Interviewer: The target is a Carbohydrate-Binding Module Family 13 protein from Glomeromycetes: MRSLFFIEAKHSGKVFDVATGSRENGAKIIQYIKKSMDDPTVDNQLWYFNNGAIYNENSDLVIDVSDANIQNDTQIIQYENNPECSDNQRWTYNEHDKTISLKAHPNFVLDVKGSSQDDRAPIILYNKNVTPNQQFILRYINK

The starting binder is an antibody Fv, numbered sequentially along each chain: VH: EVQLVQSGAEVKKPGASVKVSCKASGYDIISFNMYWVRQAPGQGLEWIGEIDPLDGITNFNEKFKSRATLTVDTSTSTAYLELSSLRSEDTAVYYCARIPYPHYWGQGTLVTVSS VL: DIQMTQSPSSLSASVGDRVTITCKASQNIGSLLAWFQQKPGKAPKGLIYSASTLQSGVPSRFSGSGSGTDFTLTISSLQPEDFATYYCQQHYKNPKTFGQGTKVEIK

Predicted complex (target, then binder):
């Protein structure tokens, strides 16, 4: 029994979305207008925690820093969980400032590129500055 | 099944331009970035650049930046490489590849530049 | 640009041999190195990324190791279908760069 949530960007009110509803390794994570729970495709915007990883309900893939490239502007993707060595796939939600940081590199956080208000703006890795485009509200649903 | 199908071989004169197409099927092209790589006859691989189909942003090897253009037409699911001011040294097989980790490669397009 | 140097440039080996190919980066790239196989007349095929992670569908006789500047591809028991040229590629920074290749010939 997992607790499902939307990840809502504070600056835009949009949520994390796996582009096109893809179930493939490497598909981009973007921000997009929040779907209603009546939408049969809503699962590509629903997430759950398990052992420091953030899983997509549609694909069962995890939020991943592309190519394990721990640098500013790296695209955030979904990818198969690597249980052995996955510093690029383990996250902490920081309740006090609403950021989502890499456990192994806490100065790197999830970021909506360019503070964009637009649908399809990429989610990237960036150095922590706690601006509203790095702050996320976890919106839990009633199963 | 993901496929990348490239346009056919080209023969060009020095100074001309070539435009190589790469048609994607089996996935939505906007979900993944695309590399372009070339290989001169008998030689190794050389990265030309990449494009993000979501916003059209590109990164180039500086060697090609002044002569190469990368585009994507999302309505036809086709990526394009255009290389201008061709020289004989540009004779190569040109590949598109989907990233991260180019799991899927096009079959290659031979471009021959000769007088 | 980050130069990638492979060694040896070619080798001949028998079926069942252990084959080791090395790749050196001109600067520290962490673990951000991939290995590709290319057979004559074909596009390259990915084998390994992030130094040691085997791509899905790649036989377990292939393995990768290393970090920093020194990386190794190992084929534990060479098979006839492993005749190919092998390339390393750094994916740490642009421009992405490849090693010059190692040709593996089967006796």
């Amino acid at each position: 029994m997992r607790s499902l949530f939307f990840i809502e960007a504070k600056h835009s009110g949009k949520v994390f979305d796996v582009a096109t509803g893809s179930r493939e390794n490497g598909a981009k994570i973007i921000q997009y207008i929040k779907k209603s729970m009546d939408d049969p495709t809503v699962d590509n915007q629903l997430w759950y925690f398990n052992n420091g990883a953030i899983y997509n309900e549609n694909s069962d893939l995890v939020i991943d820093v592309s190519d394990a490239n721990i640098q500013n502007d790296t695209q955030i993707i979904q990818y198969e969980n690597n249980p052995e060595c996955s510093d690029n796939q383990r996250w902490t939600y920081n309740e006090h400032d609403k950021t989502i940081s890499l456990k192994a590199h806490p100065n790197f956080v999830l970021d909506v590129k360019g503070s964009s208000q637009d649908d399809r703006a990429p989610i990237i890795l960036y150095n922590k500055n706690v601006t509203p485009n790095q702050q996320f509200i976890l919106r839990y649903i009633n199963k | 099944e993901v496929q990348l199908v490239q346009s056919g071989a080209e023969v060009k004169k020095p100074g001309a331009s070539v435009k190589v197409s790469c048609k994607a099927s089996g996935y939505d092209i906007i979900s993944f970035n695309m590399y372009w790589v070339r290989q001169a006859p008998g030689q190794g691989l050389e990265w030309i650049g990449e494009i993000d189909p979501l916003d059209g942003i590109t990164n180039f090897n500086e060697k090609f930046k002044s002569r190469a253009t990368l585009t994507v037409d999302t309505s036809t699911s086709t990526a394009y490489l255009e290389l201008s001011s061709l020289r004989s040294e540009d004779t190569a097989v040109y590949y598109c590849a989907r990233i991260p980790y180019p799991h899927y490669w096009g079959q290659g397009t031979l471009v021959t530049v000769s007088s | 640009d980050i130069q990638m140097t492979q060694s040896p440039s070619s080798l001949s080996a028998s079926v069942g041999d252990r084959v080791t190919i090395t790749c050196k980066a001109s600067q520290n790239i962490g673990s951000l190195l991939a290995w590709f196989q290319q057979k004559p007349g074909k596009a390259p095929k990915g084998l390994i990324y992030s130094a040691s992670t085997l791509q899905s569908g790649v036989p377990s006789r292939f393995s990768g190791s290393g970090s920093g500047t020194d990386f190794t591809l190992t084929i534990s028991s060479l098979q006839p279908e492993d005749f190919a040229t092998y390339y390393c590629q750094q994916h740490y920074k642009n421009p992405k760069t490849f090693g010059q290749g190692t040709k593996v010939e089967i006796k």

What does the site look like?

Designer: It is mostly loops. The heavy chain covers target residues A19 to K28 and reaches R120, while the light chain meets D67, N69, Q71 and Y79. I label binder residues heavy or light; the rest are the target's. Every structure and binding effect here comes from computation, not experiment.

Interviewer: What happens to binding with heavy Y27→H + heavy Y101→S?

Designer: It probably deteriorates. Heavy Y27 only grazes E24, but heavy Y101 in CDR-H3 rests against D67. Losing that ring may remove support, though the variant has no reliable pose and either mutation could be responsible.

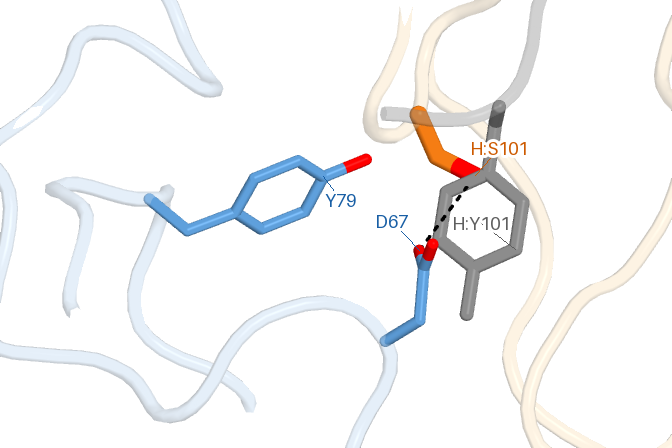
Heavy Y101→S near target D67 and Y79, with the old side chain gray, the new one orange and target residues blue. The close-ups each come from a single predicted structure, whose polar contacts are dashed; the text goes by what most predictions agree on, which may be fewer bonds.

Interviewer: Give me a call on heavy G26→N + heavy L54→W: keep, cut, or indifferent?

Designer: Cut; predicted binding worsens. Heavy G26 skims E24, and heavy L54 in CDR-H2 lies against R120. Tryptophan might be too bulky there, but the new placement is too uncertain to tell.

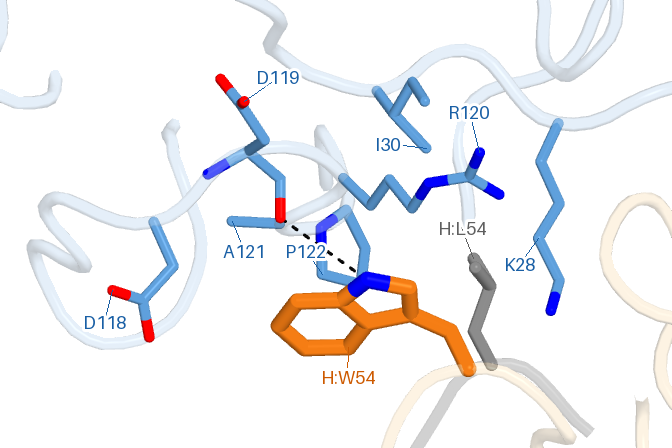
Heavy L54→W with target K28, I30 and D118 to P122.

Interviewer: Is binding preserved, improved, or reduced following heavy R98→Q + light Y49→Q?

Designer: Greatly reduced, the prediction says. Heavy R98 forms a salt bridge with E24, and light Y49, a framework residue, leans on Y79. Glutamine supplies neither charge nor ring, so both contacts plausibly suffer, although no dependable pose emerges.

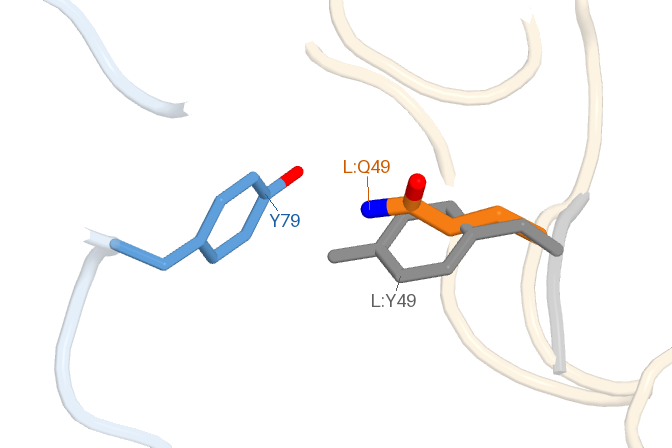
Light Y49→Q beside target Y79, with the variant overlaid on the earlier design's pose.

Interviewer: What does heavy P100→Q + light Y49→S do?

Designer: Binding probably weakens. Heavy P100 sits against the target's G26, and proline also stiffens CDR-H3. This pair gives up that rigidity and the ring facing Y79, with the resulting arrangement unresolved.

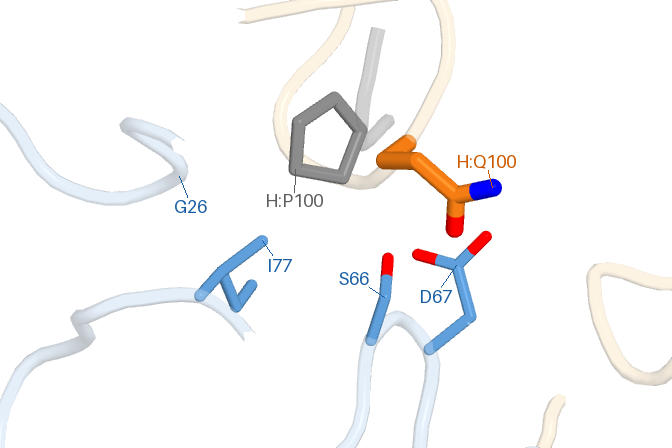
Heavy P100→Q near target G26, S66, D67 and I77, superimposed on the earlier design's pose.

Interviewer: Your call on heavy I30→L + heavy P100→L?

Designer: Cut; modelled binding worsens. Heavy I30 in CDR-H1 touches T20 and makes a backbone hydrogen bond to K28. Both replacements are hydrophobic, so shape may be the issue, but I have no trustworthy pose to check.

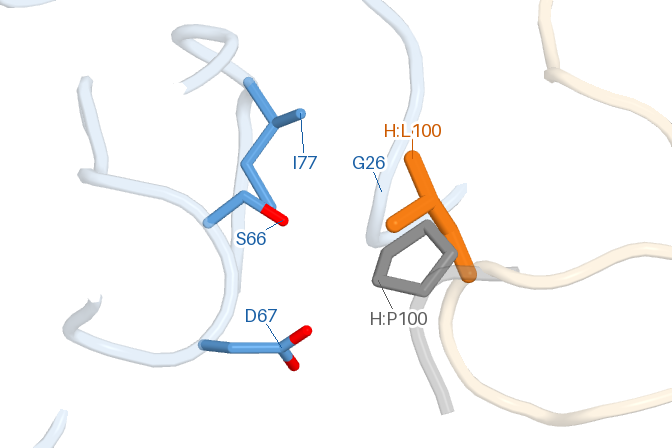
Heavy P100→L near target G26, S66, D67 and I77.

Interviewer: Is binding preserved, improved, or reduced with heavy I99→S alone?

Designer: Predicted to be reduced, again without a clear placement. Heavy I99 has no lasting target contact, so I suspect it supports CDR-H3 from within.

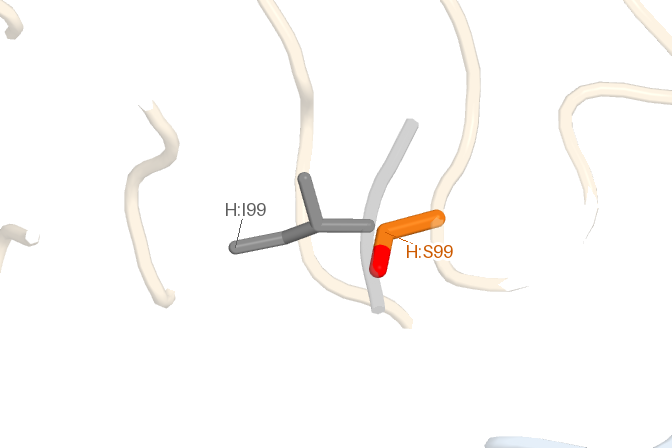
Heavy I99→S, with no target residue near enough to draw.

Interviewer: What happens with heavy S31→A + light H91→R?

Designer: Binding probably improves, and this becomes the parent sequence. Alanine gives up the serine's hydrogen bonds to T20 and the A19 backbone, but keeps the backbone bond with K28. In CDR-L3, light H91 merely touches D67, whereas arginine forms a salt bridge with it. Light L32 now reaches D67 too. The charge pairing is an attractive explanation, though this round cannot separate the mutations.

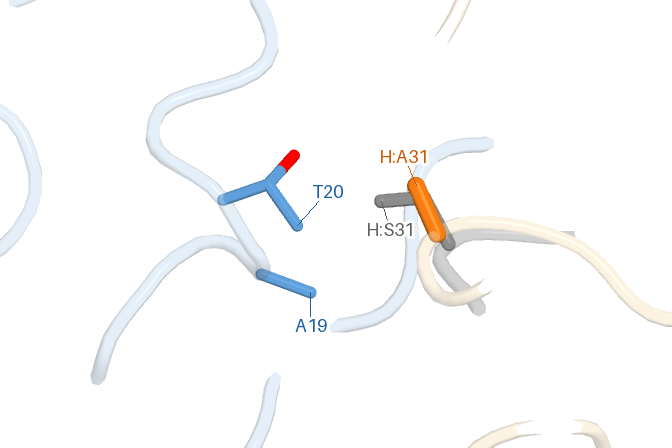
Heavy S31→A beside target A19 and T20.

Interviewer: Keep, cut, or indifferent on light T53→K?

Designer: Keep; computed binding improves, so it joins the parent sequence. The threonine in CDR-L2 makes no steady contact, while lysine lies against C85. Its length seems to extend the interface.

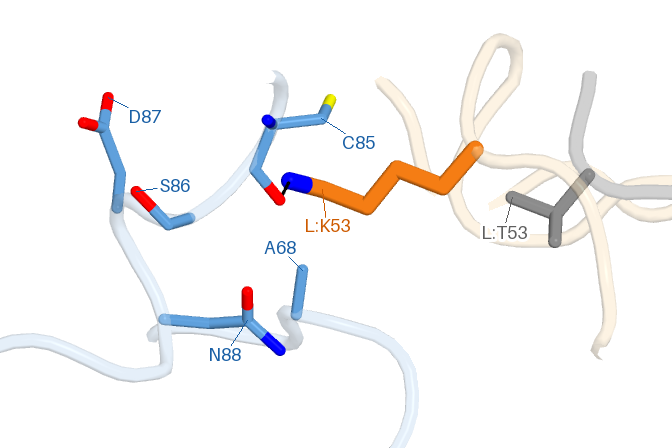
Light T53→K with target A68 and C85 to N88.

Interviewer: How does binding fare after heavy I99→S + light N94→R?

Designer: It is predicted to fall. Neither position engages the target consistently, before or after, so contacts don't explain it. The result does agree with the earlier loss from heavy I99→S alone.

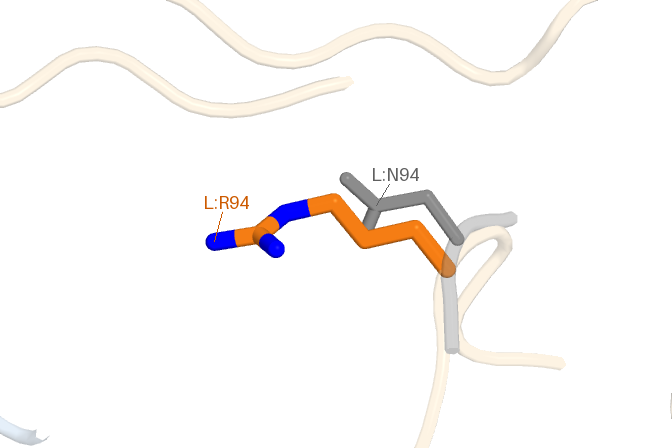
Light N94→R, with no target residue within drawing range.

Interviewer: What happens with heavy I30→L + light N94→R?

Designer: Binding probably deteriorates. Leucine retains the backbone bond to K28 but loses the isoleucine's packing against T20 and R120. Light R94 still finds no partner. Either could carry the cost.

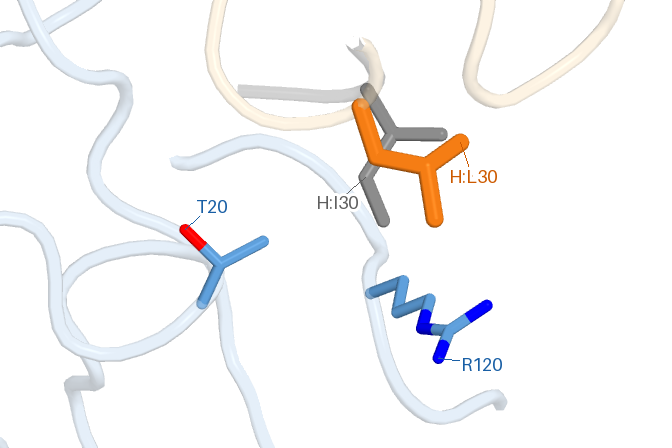
Heavy I30→L beside target T20 and R120.

Interviewer: Give me a call on heavy D52→S + heavy I57→S.

Designer: Keep; predicted binding improves, and both enter the parent sequence. In CDR-H2, heavy 52 trades its salt bridge with K28 for a hydrogen bond, while heavy 57 has no steady contact either way. Elsewhere, light K53 gains a hydrogen bond to N88, and heavy I30 loses its backbone bond to K28. A neutral partner apparently suffices for K28, but the source of the gain is unclear.

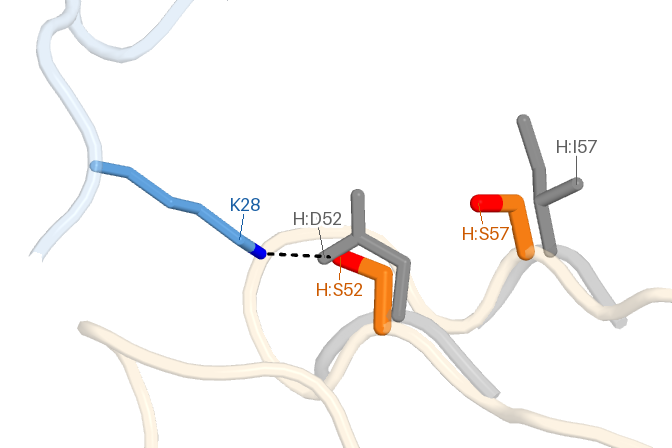
Heavy D52→S + heavy I57→S with target K28.

Interviewer: Is binding preserved, improved, or reduced following heavy L54→E?

Designer: Sharply reduced in the model. Leucine lies against R120; glutamate instead packs against K28 and forms a salt bridge with it, and heavy S52 loses its hydrogen bond to that lysine. I infer that the new charge pair cannot repay the lost contacts and the cost of stripping water from a carboxylate.

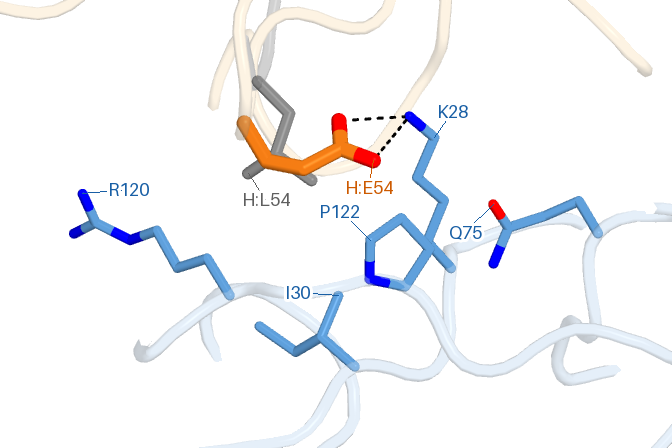
Heavy L54→E among target K28, I30, Q75, R120 and P122.

Interviewer: What about heavy I30→L + light L32→I?

Designer: Binding probably improves, making this the parent sequence. Heavy 30 goes from packing on T20 to only brushing A19, T20, K28 and R120. Light 32, in CDR-L1, touches D67 and N69 with either side chain, so the contacts offer no clear explanation. Isoleucine may fit better there, given that heavy I30→L also appears in losing pairs, but its partners and background differ.

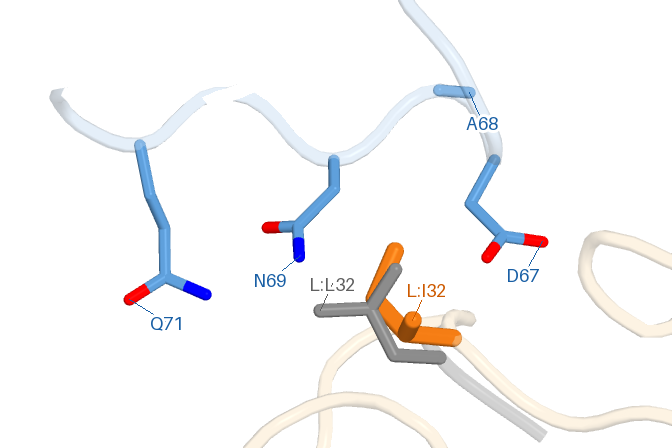
Light L32→I near target D67, A68, N69 and Q71.

Interviewer: Keep, cut, or indifferent on heavy P53→Y + light Y92→R?

Designer: Cut; expected binding is far worse. Heavy P53 just grazes K28, and tyrosine makes no stable contact. Light R92 keeps the backbone bond to Q71 and adds a hydrogen bond to N69, but loses the ring's packing on Q71. Light I32 gains contact with A68, while light S50 loses its bond to the D67 backbone. Those losses, or a reshaped CDR-H2, may outweigh the additions.

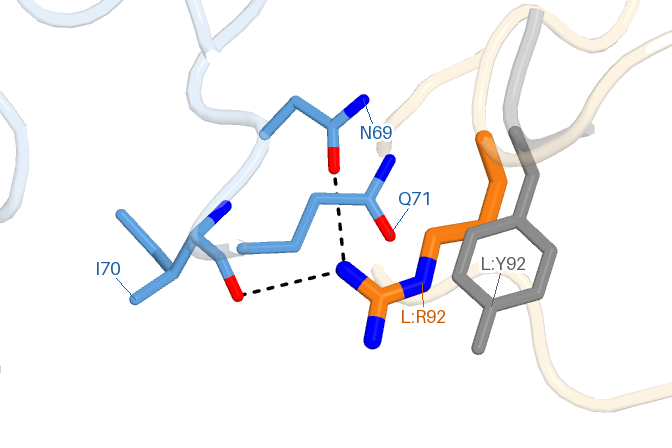
Light Y92→R beside target N69, I70 and Q71.

Interviewer: Which design comes out best?

Designer: The one carrying heavy I30→L + S31→A + D52→S + I57→S and light L32→I + T53→K + H91→R. It is predicted to bind far better than the start, with a confidently modelled interface: VH: EVQLVQSGAEVKKPGASVKVSCKASGYDILAFNMYWVRQAPGQGLEWIGEISPLDGSTNFNEKFKSRATLTVDTSTSTAYLELSSLRSEDTAVYYCARIPYPHYWGQGTLVTVSS VL: DIQMTQSPSSLSASVGDRVTITCKASQNIGSILAWFQQKPGKAPKGLIYSASKLQSGVPSRFSGSGSGTDFTLTISSLQPEDFATYYCQQRYKNPKTFGQGTKVEIK

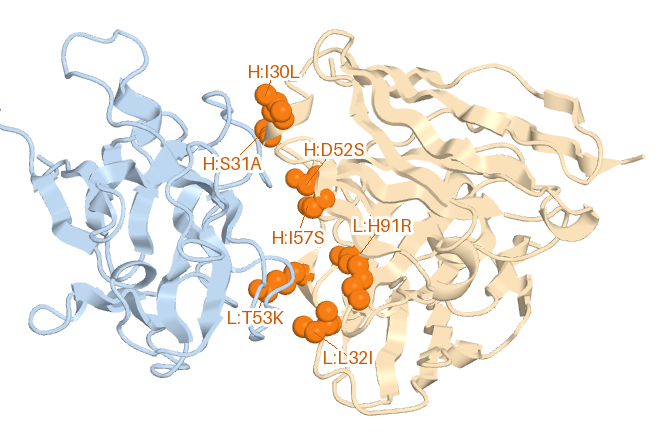
The whole final complex, with the target pale blue, the binder pale orange and side chains that differ from the start as orange spheres.

Interviewer: So what does this target want from a binder?

Designer: The predictions favor positive side chains facing its acids: heavy R98 at E24 and light R91 at D67. They also favor the long light K53, which reaches C85 and N88. K28 is well served by neutral hydrogen bonds from heavy N33, heavy S52 and the heavy A31 backbone, with hydrophobic heavy L54 lying against it and R120.

The favored design relies on rings for packing: heavy F32 on E24, G26 and A27, heavy P100 on G26, heavy Y101 on D67, I77 and Y79, light Y49 on Y79, and light Y92 on Q71. Light I32 and light S50 add packing and hydrogen bonding around D67.

The clearest things to avoid are glutamate at heavy 54 and serine at heavy 99. Replacing the tyrosines or prolines tested here, or heavy R98, also looks risky, though that evidence comes only from paired mutations.